Target, a dTDP-glucose 4,6-dehydratase sequence from Gammaproteobacteria: MKFLITGGAGFIGSAVIRHIIAHTSDTVINVDKLSYAGNLESLTLVESSSRYHFEQVDICDRQELDRLFAFYQPDVVMHLAAESHVDRSIDGPADFIQTNIIGTYALLEASRAYWNELNLERKGRFRFHHISTDESMAT

Starting minibinder, 89 residues: DEAEKELFEIFKKVMSEEEAKKFLEEILKNVFAEPFQFQKILEELAKKPGLIVFMGSITANILKLIDKARGIPMPVDFVKGNDALKFLQ

The binder's third and fourth helices cover a largely hydrophobic target helix bearing Phe96, Ile97, Ile101, Tyr105 and Leu108. A binder loop passes target Trp115 and leads into a strand that pairs with the target's Phe128 to Ser132 strand. The binder's last helix lies against target Val16, His19 and Ile20.

All structures and outcomes here are computed predictions, not laboratory measurements. Each mutant carries substitutions in the binder and is compared with the current lead, initially the starting design.

Which direction does binding move with Gly81 to Tyr and Leu88 to Ile?

Prediction: Nowhere; it stays about flat, and the lead stands. Tyr81, in a loop, keeps the backbone hydrogen bond to target Ser132 and adds contact with Ile12 and Thr133. In the last helix, Ile88 loses leucine's contacts with target Phe3, His19 and Ile20. Gain and loss may cancel.

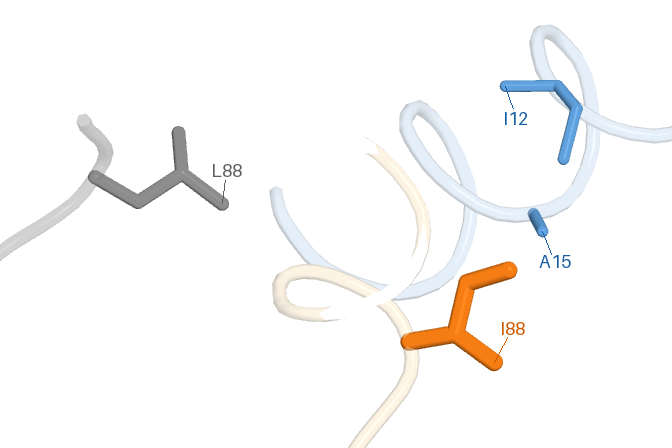
Leu88 to Ile near target Ile12 and Ala15, with the old binder overlaid on the new pose (old side chain gray, new orange, target blue). Throughout, dashed lines are the polar contacts of just the one model drawn; the text goes by what most predictions agree on, which may be fewer bonds.

Is a mutant with Thr59 to Lys, Pro73 to Leu and Met74 to Thr likely to gain or lose affinity?

Prediction: Likely to lose affinity, so it is dropped. In the lead, Thr59 of the fourth helix meets target Ile101, loop residue Pro73 meets Trp115, and Met74 nestles among target Ser111, Arg112, Trp115, Phe126 and Phe128. The mutant cannot be placed reliably. Shortening methionine or bringing charge to a hydrophobic surface could each be costly.

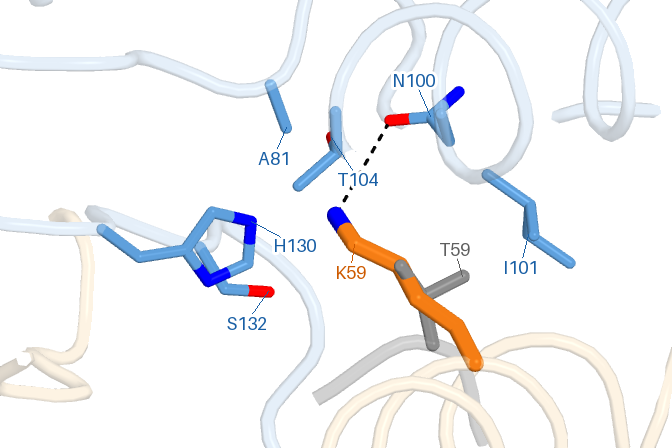
Thr59 to Lys, with target Asn100, Ile101, Thr104 and His130.

Is the interaction likely to be reinforced by Leu63 to Ala?

Prediction: No, likely left as is, and leucine stays. From the fourth helix, it rests against target Thr104 and Leu108, which alanine only grazes. Binder Ser57 also loses its hydrogen bonding to target Asp134. The contacts do not explain why these losses are tolerated.

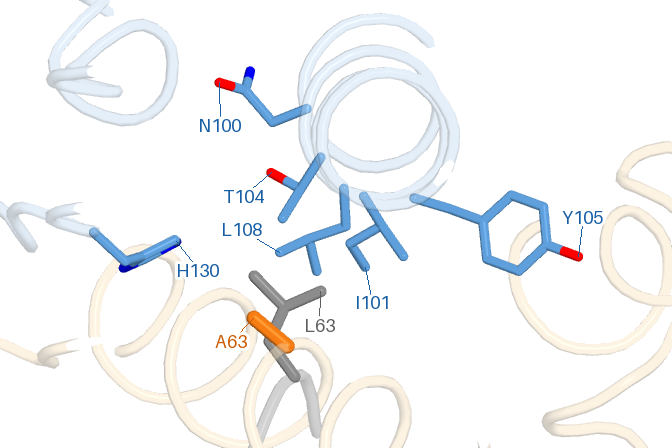
Leu63 to Ala, with target Thr104, Leu108 and His130.

Which way does binding move with Asp77 to Thr?

Prediction: It stays about level, and the lead is unchanged. This strand position loses contact with target His129 but keeps its backbone hydrogen bonds to Phe128 and His130. Threonine suits strands, and the backbone pairing probably matters more than the side chain.

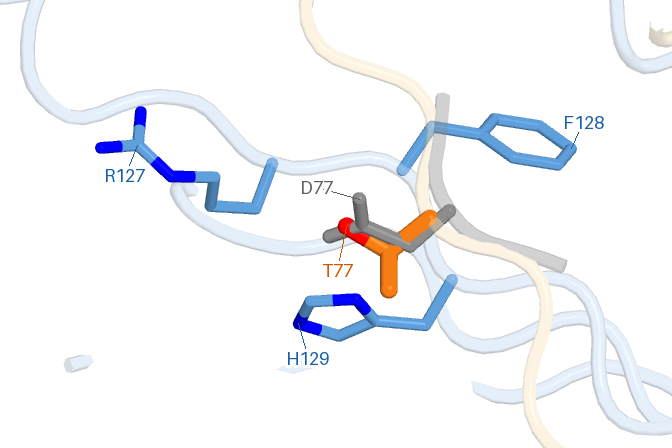
Asp77 to Thr, with target Arg127, Phe128 and His129.

Is the Phe87 to Tyr mutant likely to gain or lose affinity?

Prediction: Likely neither, and it is not kept. Either ring, projecting from the last helix, lies against target His129, so the added hydroxyl appears to offer little.

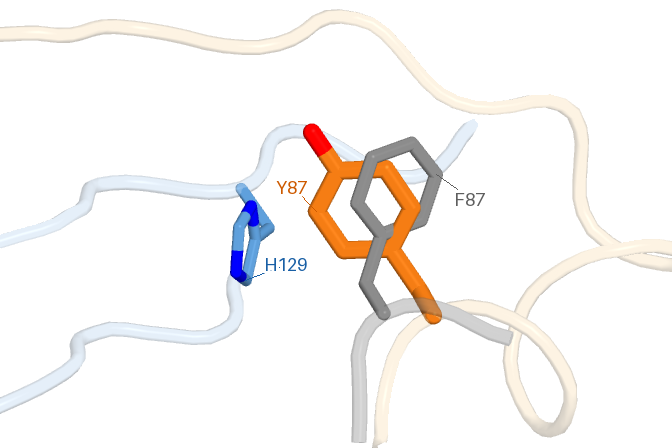
Phe87 to Tyr beside target His129.

Are Gln39 to Lys and Pro73 to Ala likely to reinforce the interaction?

Prediction: No, it likely stays as it is, as does the lead. Binder Gln39 only brushes target Gln98, and lysine finds no lasting partner. Alanine in the loop retains just a trace of proline's contact with target Trp115. Neither original side chain seems essential.

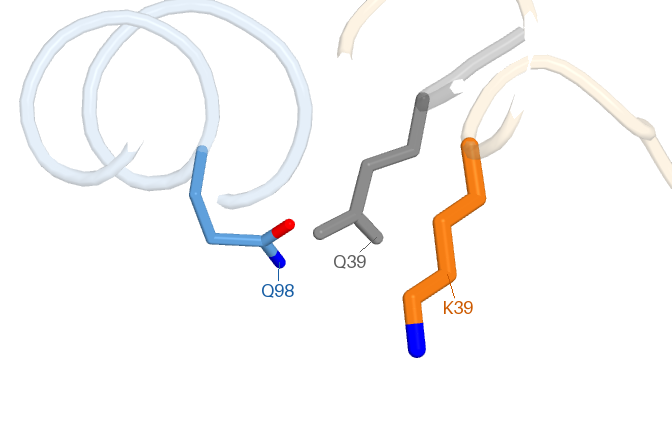
Gln39 to Lys beside target Gln98.

Which direction does binding move with Leu42 to Val, Lys80 to Gly and Gly81 to Glu?

Prediction: Downward, and the mutant is set aside. In the lead, Leu42 of the third helix touches target Ile97 and Ile101, Lys80 forms a salt bridge with target Glu135, and Gly81 bonds to the backbone of target Ser132. No dependable arrangement emerges for the mutant. Removing a positive charge and adding a negative one near Glu135 might unsettle the strand's end, but no substitution is tested alone.

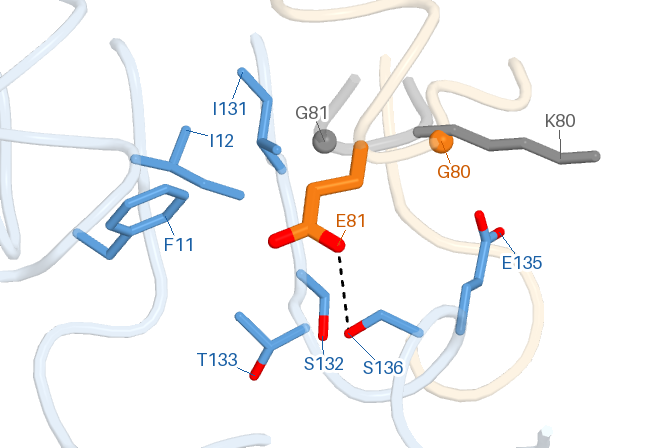
Gly81 to Glu and Lys80 to Gly, with target Ile12, Ser132, Thr133 and Glu135.

Is a mutant with Val53 to Lys and Phe87 to Val likely to gain or lose affinity?

Prediction: Likely to gain affinity, and it becomes the current lead. Loop position 53, previously without a stable partner, now brushes target Asp134, whose charge complements lysine. Val87 keeps the contact with target His129 and adds Met78, while binder Val79 gains target Ile131. Closer seating or charge attraction may help, though the two cannot be separated. The gain comes despite losing the salt bridge from binder Asp67 to target Arg112.

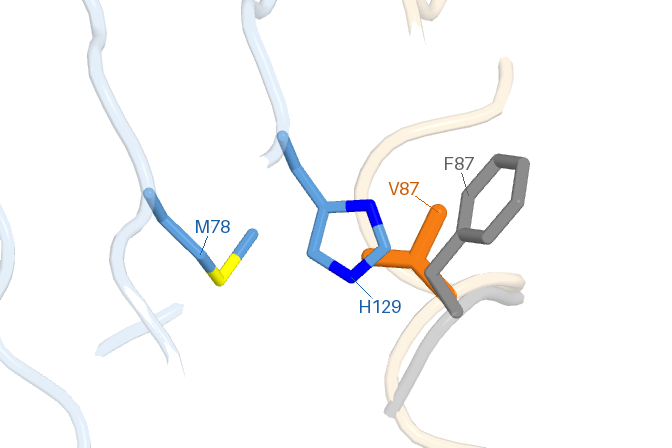
Phe87 to Val, with target Met78 and His129.

Is the interaction likely to be reinforced by Ala60 to Tyr and Lys80 to Arg?

Prediction: No, likely unchanged, and neither is retained. Ala60 in the fourth helix skims target His130 and Ser132, while Lys80 in this lead bonds to the backbone of target Ala138. Both replacements meet target Met137 instead, apparently an even trade.

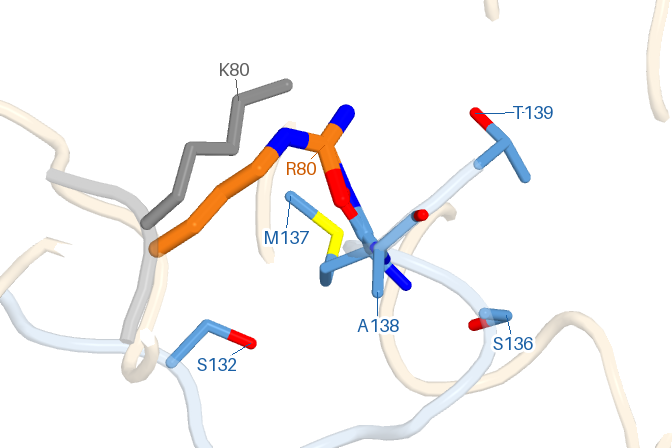
Lys80 to Arg, with target Ser136, Met137 and Ala138.

Where does binding go with Leu42 to Val, Asp67 to Ile and Asn82 to Lys?

Prediction: Sharply upward, and all three enter the current lead. Val42 keeps target Ile97 and trades Ile101 for Gln98, while binder Phe38 gains target Ile102 and Tyr105. In the fourth helix, Ile67 replaces an unpartnered charge and lightly touches target Leu108. Loop residue Lys82 gives up asparagine's contact with target Glu135. A better hydrophobic fit along the target helix is plausible, but credit belongs to the set. Val42 also appeared in a losing mutant, so its company evidently matters.

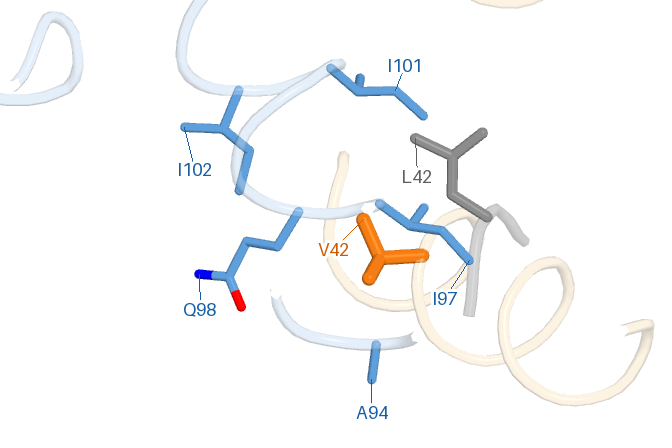
Leu42 to Val, with target Ile97, Gln98, Ile101 and Ile102.

Is affinity likely to rise or fall with Phe54 to Tyr and Pro73 to Val?

Prediction: Likely neither, and the lead holds. Both positions lie in loops. Either ring at 54 only skims target Asp134 and Ser136, and valine takes over proline's contact with target Trp115, leaving the local chemistry much the same.

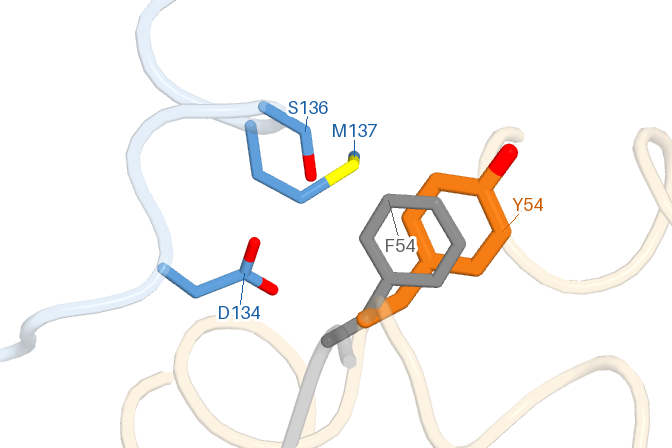
Phe54 to Tyr, with target Asp134, Ser136 and Met137.

Is Phe78 to Asn likely to reinforce the interaction?

Prediction: No, likely left as is, so phenylalanine remains. Its ring extends from the strand to lean on target His130, whereas asparagine forms a hydrogen bond to that residue. Histidine is both aromatic and polar, which may let it accept either partner.

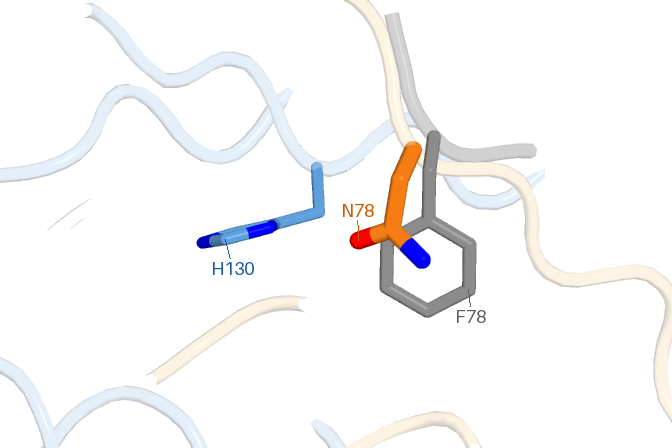
Phe78 to Asn beside target His130.

Which direction does binding move with Ala60 to Leu?

Prediction: It stays about flat, and alanine is kept. Both side chains make only glancing contact with target His130. As with tyrosine earlier, extra bulk at this helix position brings no evident benefit.

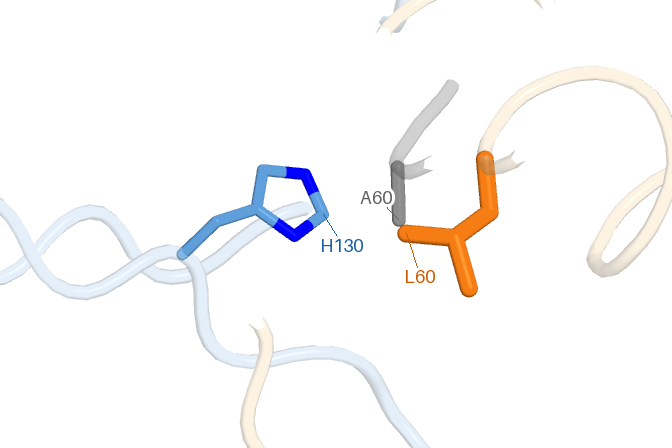
Ala60 to Leu beside target His130.

Is the Phe38 to Gly mutant likely to gain or lose affinity?

Prediction: Likely to gain affinity, making it the current lead. Phe38 in the third helix covers target Ile101, Ile102 and Tyr105, while glycine scarcely reaches the isoleucines. However, binder Phe36 and Ile41 now meet target Ile101, and binder Leu63 meets target Leu108. Removing the ring may let its neighbours settle closer, outweighing a lost backbone hydrogen bond between binder Pro75 and target Phe128.

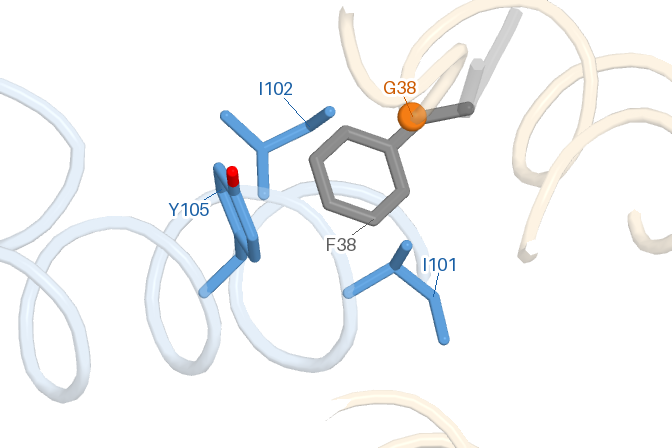
Phe38 to Gly, with target Ile101, Ile102 and Tyr105.

Is the interaction likely to be reinforced by Phe36 to Gly, Val42 to Ser and Gly56 to Asn?

Prediction: No, likely severely undermined, and the lead stands. Loop position 36 loses target Ile101 and Tyr105. Where Val42 met target Ile97, Gln98, Ile101 and Ile102, serine meets Pro93. In the fourth helix, Asn56 presses on target Ala82, which glycine only brushed. The binder shifts, and its Ile41 and Leu45 also leave target Ile101. Lost hydrophobic cover is a likely cause, though crowding at 56 could contribute.

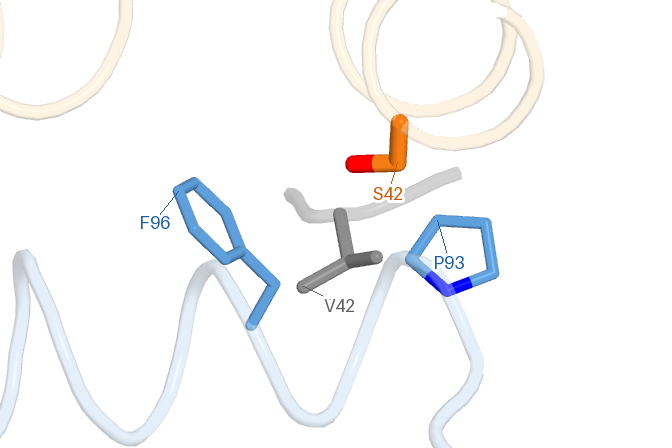
Val42 to Ser near target Pro93 and Phe96, with the old binder overlaid on the new pose.

Which way does binding move with Thr59 to Tyr?

Prediction: It stays about level, and threonine remains. In this lead, Thr59 touches target Thr104, whereas tyrosine reaches Phe96, Asn100 and Ile101. Meanwhile binder Phe36 loses target Ile101, and binder Ile52 loses target Phe96 and Ile97. The ring may simply claim surface that was already covered.

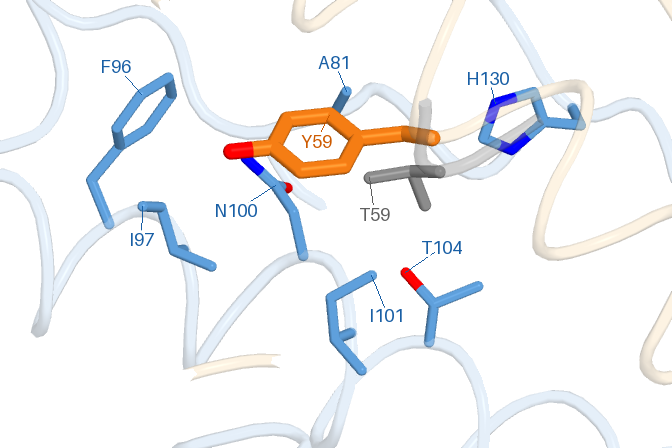
Thr59 to Tyr, with target Phe96, Asn100, Ile101 and Thr104.

The best design overall carries Phe38 to Gly, Leu42 to Val, Val53 to Lys, Asp67 to Ile, Asn82 to Lys and Phe87 to Val. Its interface is confidently modelled, and it is predicted to bind far better than the start.

Final sequence: DEAEKELFEIFKKVMSEEEAKKFLEEILKNVFAEPFQGQKIVEELAKKPGLIKFMGSITANILKLIIKARGIPMPVDFVKGKDALKVLQ

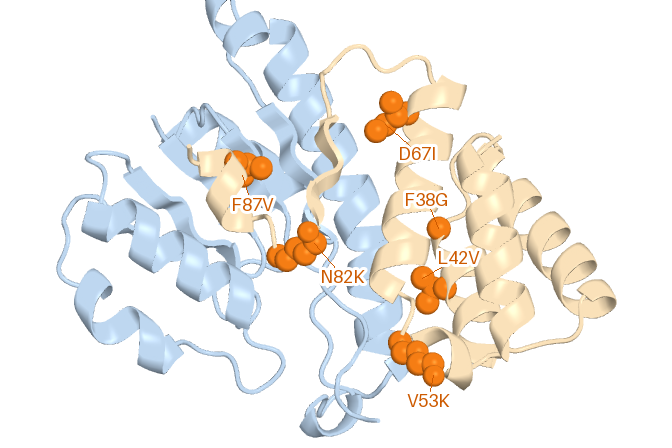
The final complex, with the target pale blue, the binder pale orange and side chains that differ from the start as orange spheres.

The predictions favor well-fitted hydrophobic cover of the target helix from Phe96 to Leu108, supplied by binder Phe36, Ile41, Val42, Leu45, Ile52, Met55, Ile66 and Ile67. Fit seems to count for more than size: glycine outperforms phenylalanine at binder position 38, and larger uncharged residues at 59 and 60 add nothing evident.

The favored designs also pair the backbones of binder residues 77, 79 and 81 with the target strand, while tolerating polar side chains at 77 and 78. They keep the long, nonpolar Met74 beside target Trp115, Phe126 and Phe128, and aliphatic side chains at binder positions 85, 87 and 88.

The predictions disfavor stripping hydrophobic side chains from binder positions 36 and 42 while enlarging 56, placing lysine at 59 while altering Pro73 and Met74, and putting glycine and glutamate at 80 and 81. Each warning comes from a combined mutant, so none can be pinned on a single substitution.